# A nanobody interface on CutA

CutA, the divalent-cation tolerance protein, is a small protein found in many organisms. The site considered here consists of helical surfaces and the adjoining loops, including the C-terminal tail, and the binder is a nanobody of 117 residues.

Target sequence: MKYIYVYVTVLSNKDAESITEHILKGRIAACVNCFPVKSTYLWKGKIEKANEYVLLIKTIEQLFPQLERKIKKMHPYKIPCITKINVKPNDEYATWILKEIGSS

Starting nanobody: QVQLVESGGGLVQAGGSLRLSCAASGIIISGDTMAWYRQDPGKQRALVARIFIEGFALYDDSVKGRFTISRDNAKNTVHLQMNSLKPEDTAVYYCNAIDDWTTDEYWGQGTQVTVSS

Co-folded model of the target and the binder:
Amino acid sequence: MKYIYVYVTVLSNKDAESITEHILKGRIAACVNCFPVKSTYLWKGKIEKANEYVLLIKTIEQLFPQLERKIKKMHPYKIPCITKINVKPNDEYATWILKEIGSS
Amino acid sequence: QVQLVESGGGLVQAGGSLRLSCAASGIIISGDTMAWYRQDPGKQRALVARIFIEGFALYDDSVKGRFTISRDNAKNTVHLQMNSLKPEDTAVYYCNAIDDWTTDEYWGQGTQVTVSS
């Protein structure tokens, strides 16, 4: 089984909470960590700054296509950051992730 | 109005097979996550198998290699093929759907499976 964390940035806490609720209720992720971040990025040749939130979503690789589609539909940005990170959790945590996606 | 109707339960001897069916109306299951749950006498419902929209399936460890979840999008039906049945598989089996967009959850009324020694 291949495990992933998915890194998503959103502008508002309301969007973070809505996305988190939908992906957990949909059983396409086991856990979401949410934390504030200061973003600095290039936009149209200028340095821009924003206060954003990161969602760190814990799931399995097979669910990334469904997860990406759902986040794209819910995300207010034209070009949302949705980044898959291949991970190897400790065995007990990995078992828990799979159990929560496959169980209630 | 969404309805999930299970069928195919019954009495079977250990080592036998059953095929459960869940006919859906009021939703199109190709767009949903579908599952089978079981409820043992005196216990809470537990997941048996789940099939995701892309066709990926997860199984409880106790049924891996014996049970297969599948969907027939043309008939708007999800199935559970139950092979090598054991007395421990005796339970009421419920069909479950989670709408991908709304996350609304739907349940069937259940079908009894009884496996005799």

All structures and binding outcomes described here are computed, and none has been measured. Residues are numbered sequentially along each chain, without an antibody numbering scheme.

In the starting model, the nanobody's CDR2 loop lies against target R27, the helix carrying Q62 to K73, and the region around I101. Its CDR3 loop meets target H22, K25, Q66, K70 and K73. Mutations are always in the nanobody, and each candidate is made from and compared with the template, the best design up to that point.

## The pocket around target R27

The first candidate, F52W in CDR2, is predicted to bind better. Binder F52 sits among target R27, I28, L63 and I101. Tryptophan keeps the L63 and I101 contacts, trades I28 for G102, and hydrogen-bonds to the R27 backbone. The likely advantage is that an indole offers both a broad nonpolar face and an NH donor, which phenylalanine lacks. This candidate becomes the template.

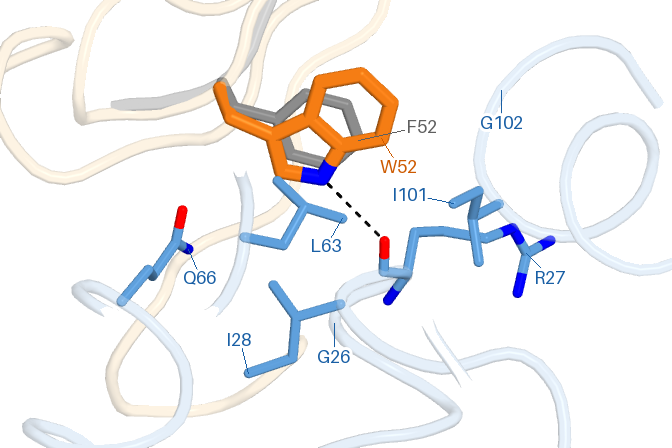
F52W, with the old side chain in gray, the new one in orange, and target residues including R27, L63, I101 and G102 in blue. The close-ups each come from a single predicted structure, whose polar contacts are dashed; the description keeps to bonds found in a majority of the models.

With I98P in CDR3, predicted binding is far worse. Binder I98 rests against target R27, whereas the proline variant cannot be placed on the target with confidence. Proline removes a branched side chain and a backbone NH, so it may disturb both the contact and the base of the loop.

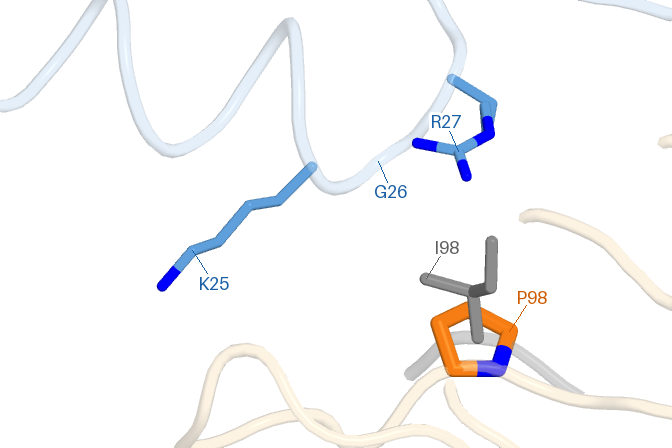
I98P, laid onto the template's pose, beside target K25, G26 and R27.

Combining W52Q with D100E is also predicted to bind far worse. In the template, W52 fills its pocket while CDR3 residue D100 hydrogen-bonds to target Q66, pairs with R69 and makes a backbone hydrogen bond to K70. No reliable complex emerges for the candidate. Loss of the aromatic ring is a plausible cause, although the two mutations are not separated here.

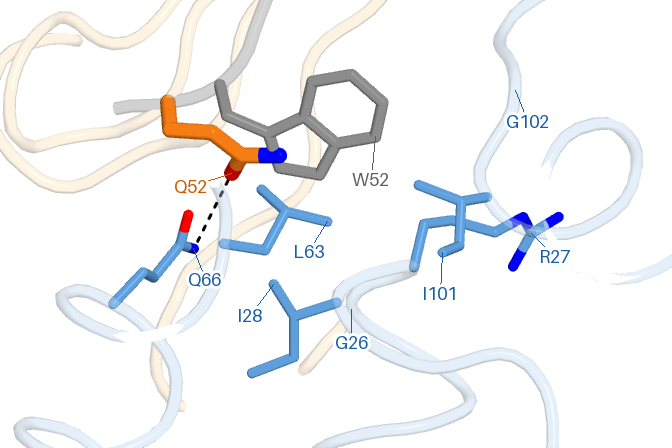
W52Q among target R27, I28, L63, I101 and G102.

R50Q, in CDR2, gives far worse predicted binding. Binder R50 lies against target R27 despite their shared positive charge, and hydrogen-bonds to the backbone of target I101. Glutamine keeps the hydrogen bond but loses R27. Arginines can stack against one another, and that contact appears to be worth more than relief from the repulsion.

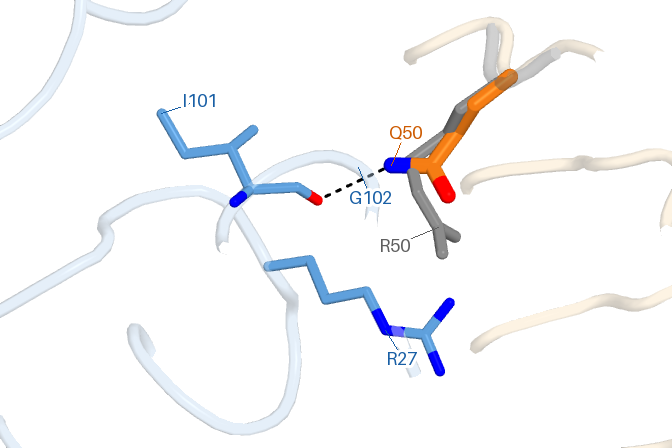
R50Q near target R27, I101 and G102.

## The surface from target I60 to R69

The CDR2 mutation F56Q is predicted to bind far worse. The phenylalanine covers target I60 and Q62, while glutamine only grazes Q62 and P65. Binder Y37 and W52 pick up contacts elsewhere, but I53 and D100 both lose target Q66. A flexible amide seems a poor substitute for a ring on this partly nonpolar patch.

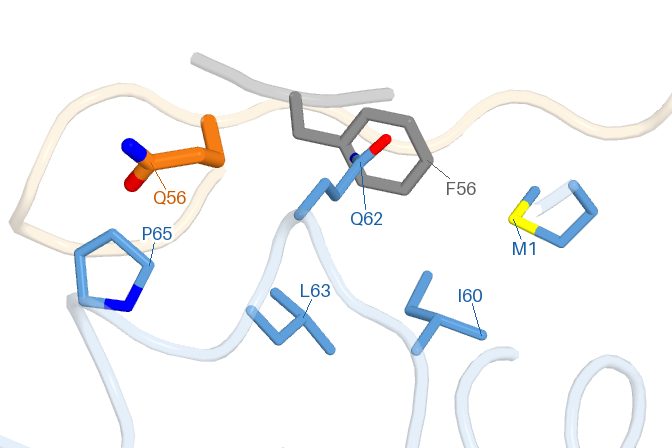
F56Q beside target I60, Q62, L63 and P65.

For T33D in CDR1, the prediction is again far worse binding. Binder T33 lightly touches target G26 and Q66, and aspartate brushes only G26. Binder W52 and E54 now meet Q66, while I53 and D100 lose it. So faint an original contact hardly explains the result, though a charge without a partner may be costly here.

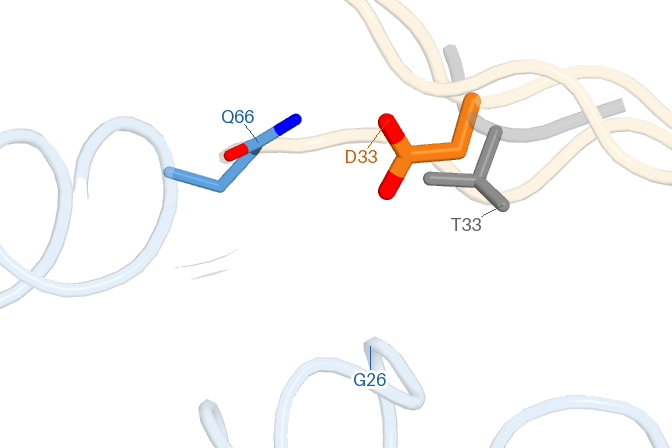
T33D near target G26 and Q66.

A candidate carrying R50F and W52V is predicted to bind far worse. The template's side chains at these positions hydrogen-bond to the backbones of target I101 and R27, respectively, and the variant has no dependable placement. Neither replacement can donate such a bond, and valine is much smaller than tryptophan, so either could be responsible.

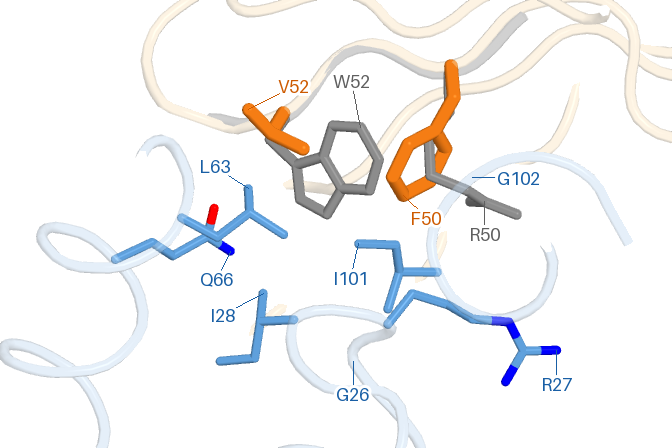
W52V and R50F, laid onto the template's pose, with target R27, L63, I101 and G102.

Pairing T33I with R50K likewise makes predicted binding far worse. The light contacts of binder T33 and the R27 and I101 contacts of binder R50 give way to an uncertain complex. Lysine preserves the charge but lacks arginine's flat guanidinium group, and isoleucine replaces a hydroxyl with bulk. Their individual effects are unknown.

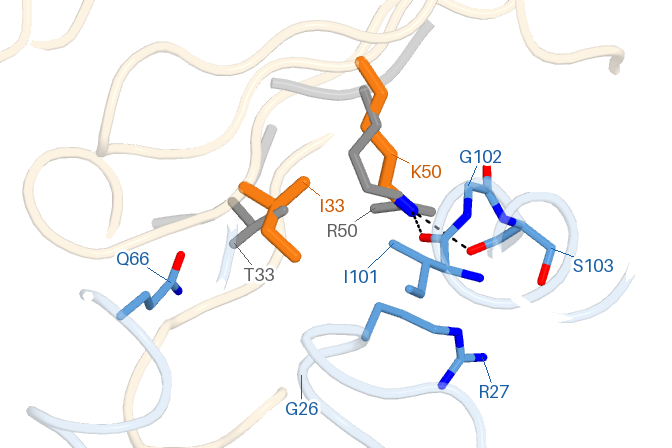
R50K and T33I near target G26, R27, Q66 and I101.

I53L with F56Q, both in CDR2, is predicted to bind worse. Where binder I53 rests on target Q66, leucine makes a backbone hydrogen bond to it and leans on R69. Q56 contacts target L63 in place of I60 and Q62. Binder W52 gains contacts, while D100 loses its bond to Q66. The setback is smaller than with F56Q alone, suggesting that leucine partly compensates, but the template stands.

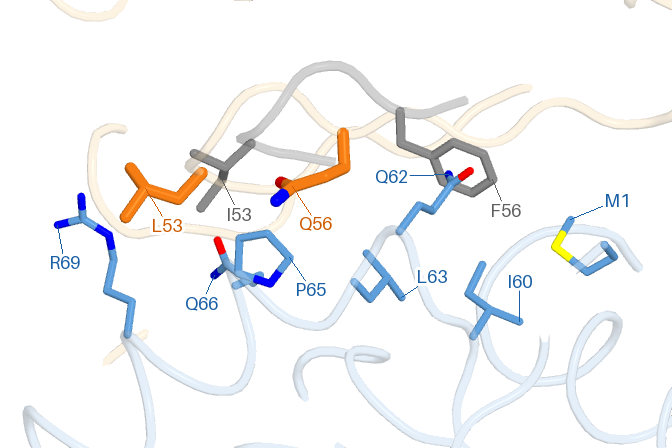
F56Q and I53L along target I60, Q62, L63, Q66 and R69.

## The rim of the interface

The next candidate combines E54Y in CDR2 with T103V in CDR3 and is predicted to bind better. Binder E54, which paired with target R69 in the starting design, only rests on P65 in the template, and tyrosine spans both P65 and Q66. Valine keeps threonine's contacts with target H22 and K25, with a methyl in place of the hydroxyl. Binder W52 also gains Q66, and W101 forms a backbone hydrogen bond to target K70. Added nonpolar surface could help at either position, and both mutations pass into the template.

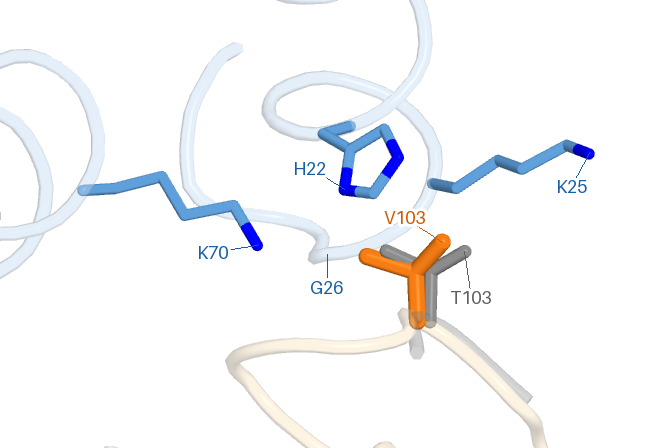
T103V against target H22 and K25, with G26 and K70 nearby.

Predicted binding is far worse for L58S with T102N. Binder L58, in CDR2, makes glancing contact with target M1, L98 and I101, whereas serine just reaches G102. In CDR3, binder residue 102 skims target H22 both before and after. The leucine may shelter a nonpolar patch, but these faint contacts do not account for so large a change.

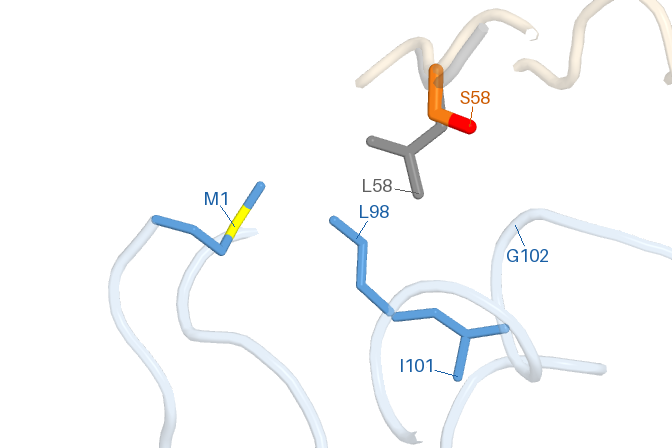
L58S near target M1, L98, I101 and G102.

L58I together with D100E is predicted to bind worse. Isoleucine settles against target G102 in place of leucine's light contacts. Glutamate retains the salt bridge to target R69 and the backbone bond to K70, but loses the hydrogen bond to Q66. Binder R50 also slips off R27, and W52 off Q66. Either change of shape may unsettle its neighbours, even with the chemistry conserved.

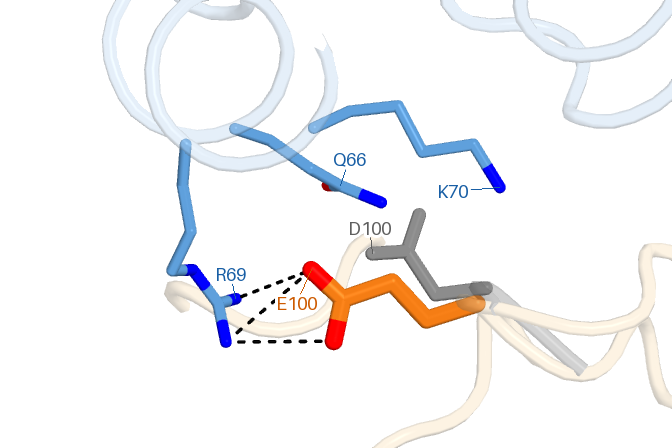
D100E beside target Q66, R69 and K70.

## CDR1 and CDR3 near target H22 to R27

I98E yields far worse predicted binding. The isoleucine's contact with target R27 is replaced by a faint approach to K25 and G26, and no salt bridge forms with either basic residue. Binder F56 gains target L63, but W101 loses its backbone bond to K70. This position seems to need nonpolar bulk more than a complementary charge.

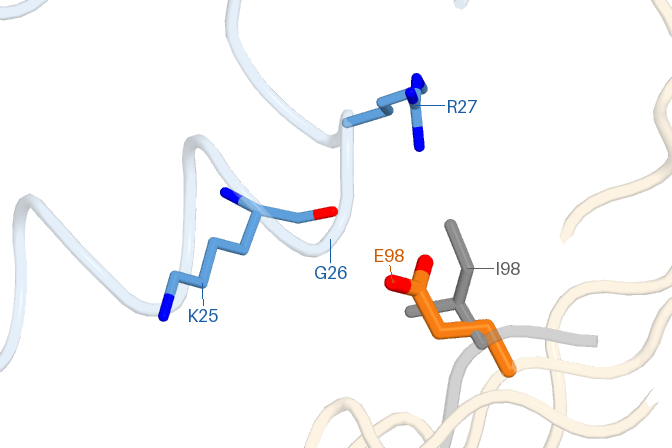
I98E near target K25, G26 and R27.

The CDR1 pair I28S and I29V is predicted to bind better. Neither binder position has a steady target contact before or after, although binder I98 now also rests on target G26. Direct contacts at the mutated sites therefore do not explain the gain, which may reflect how CDR1 supports the neighbouring loops. Both mutations are carried into the template.

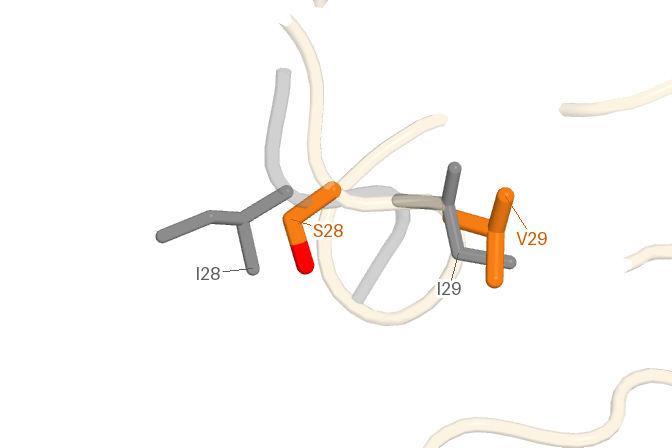
I28S and I29V, with no target residue close enough to be drawn.

With T102V, the nanobody is predicted to bind worse. Threonine and valine both merely brush target H22, so the contacts offer no explanation. The hydroxyl may suit the solvent or the shape of CDR3.

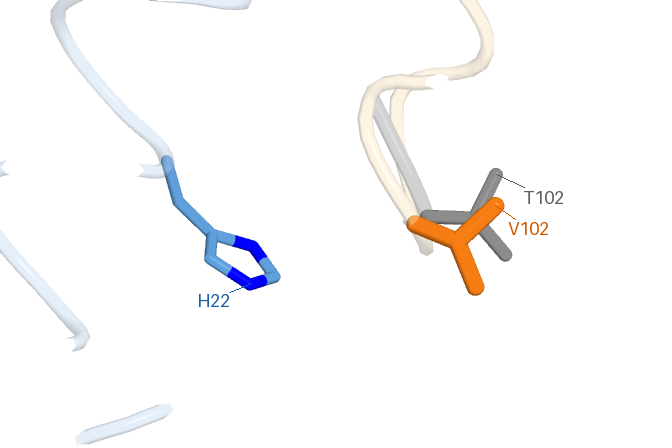
T102V beside target H22.

## The loops on either side of target Q66

Restoring the starting residues through W52F and V103T makes predicted binding far worse. Phenylalanine touches target I28, L63 and I101 but loses Q66 and the bond to the R27 backbone. Threonine keeps H22 and K25. Binder L58 gains target I101 and D100 gains a salt bridge to K70, yet the template's hydrogen bonds from T33 and I53 to Q66, and from W101 to K70, disappear. This agrees with the earlier benefit of F52W alone, while leaving the share of position 103 unresolved.

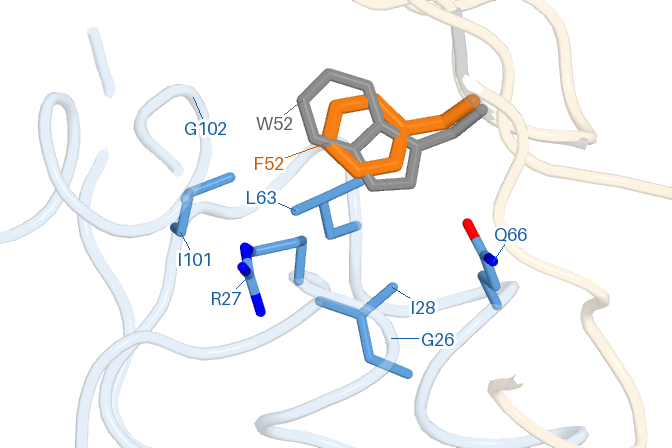
W52F among target R27, I28, L63, Q66 and I101.

Y54S with I98V is predicted to bind far worse. Serine abandons the tyrosine's contacts with target P65 and Q66, and valine only skims K25 and G26 where isoleucine rests on G26 and R27. Binder E105 gains a salt bridge to R27, but T33, W52 and I53 all lose interactions with Q66. Both smaller side chains probably leave the interface underfilled.

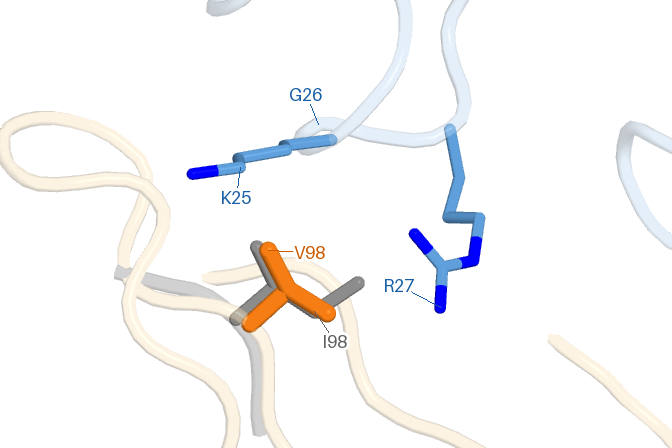
I98V near target K25, G26 and R27.

For R50W with Y54R, binding is predicted to be far worse. Binder R50 engages target R27 and I101, and Y54 covers P65 and Q66, but the variant finds no trustworthy arrangement on the target. Tryptophan may crowd the neighbouring W52, and arginine at 54 would bring a positive charge toward target R69. Either could contribute.

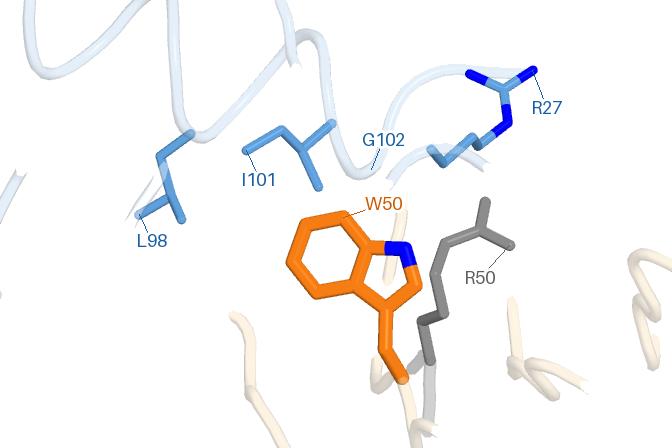
R50W near target R27, L98, I101 and G102.

## The assembled interface

The best design carries I28S, I29V, F52W, E54Y and T103V. It is predicted to bind far better than the starting nanobody, and its interface is modelled with confidence.

Final nanobody: QVQLVESGGGLVQAGGSLRLSCAASGISVSGDTMAWYRQDPGKQRALVARIWIYGFALYDDSVKGRFTISRDNAKNTVHLQMNSLKPEDTAVYYCNAIDDWTVDEYWGQGTQVTVSS

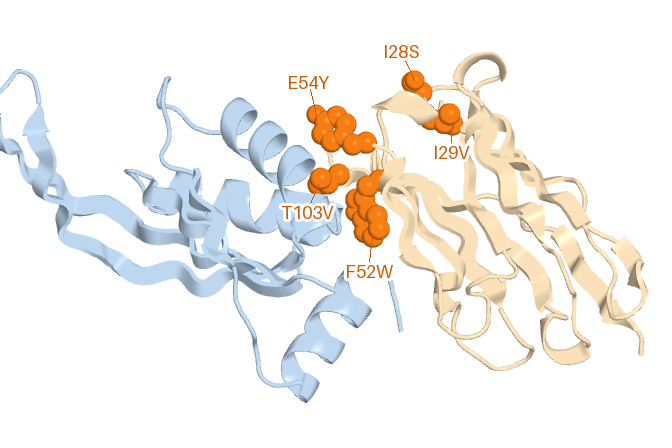
The whole final complex, with the target in pale blue, the binder in pale orange, and side chains that differ from the start as orange spheres.

The predictions favor an interface centred on CDR2. Binder position 52 is best served by tryptophan, which covers target L63, Q66 and I101 while bonding to the R27 backbone. Position 50 favors arginine, despite the like charge of target R27. Phenylalanine at 56 suits target I60 and Q62, and isoleucine at 98 suits G26 and R27.

Support from combined mutations is less direct. It points to tyrosine at binder 54 over target P65 and Q66, leucine at 58 near the target's tail, aspartate at 100 for R69, and valine at 103 against H22 and K25. Smaller residues at binder 28 and 29 are favored as a pair, as is threonine at each of 33 and 102.

The models argue against shrinking the aromatic side chains of CDR2, replacing R50, placing proline at 98, or putting an acid at 33 or 98. Although this site is rich in lysine and arginine, it appears chiefly to reward close-fitting nonpolar surfaces held by hydrogen bonds involving the backbone.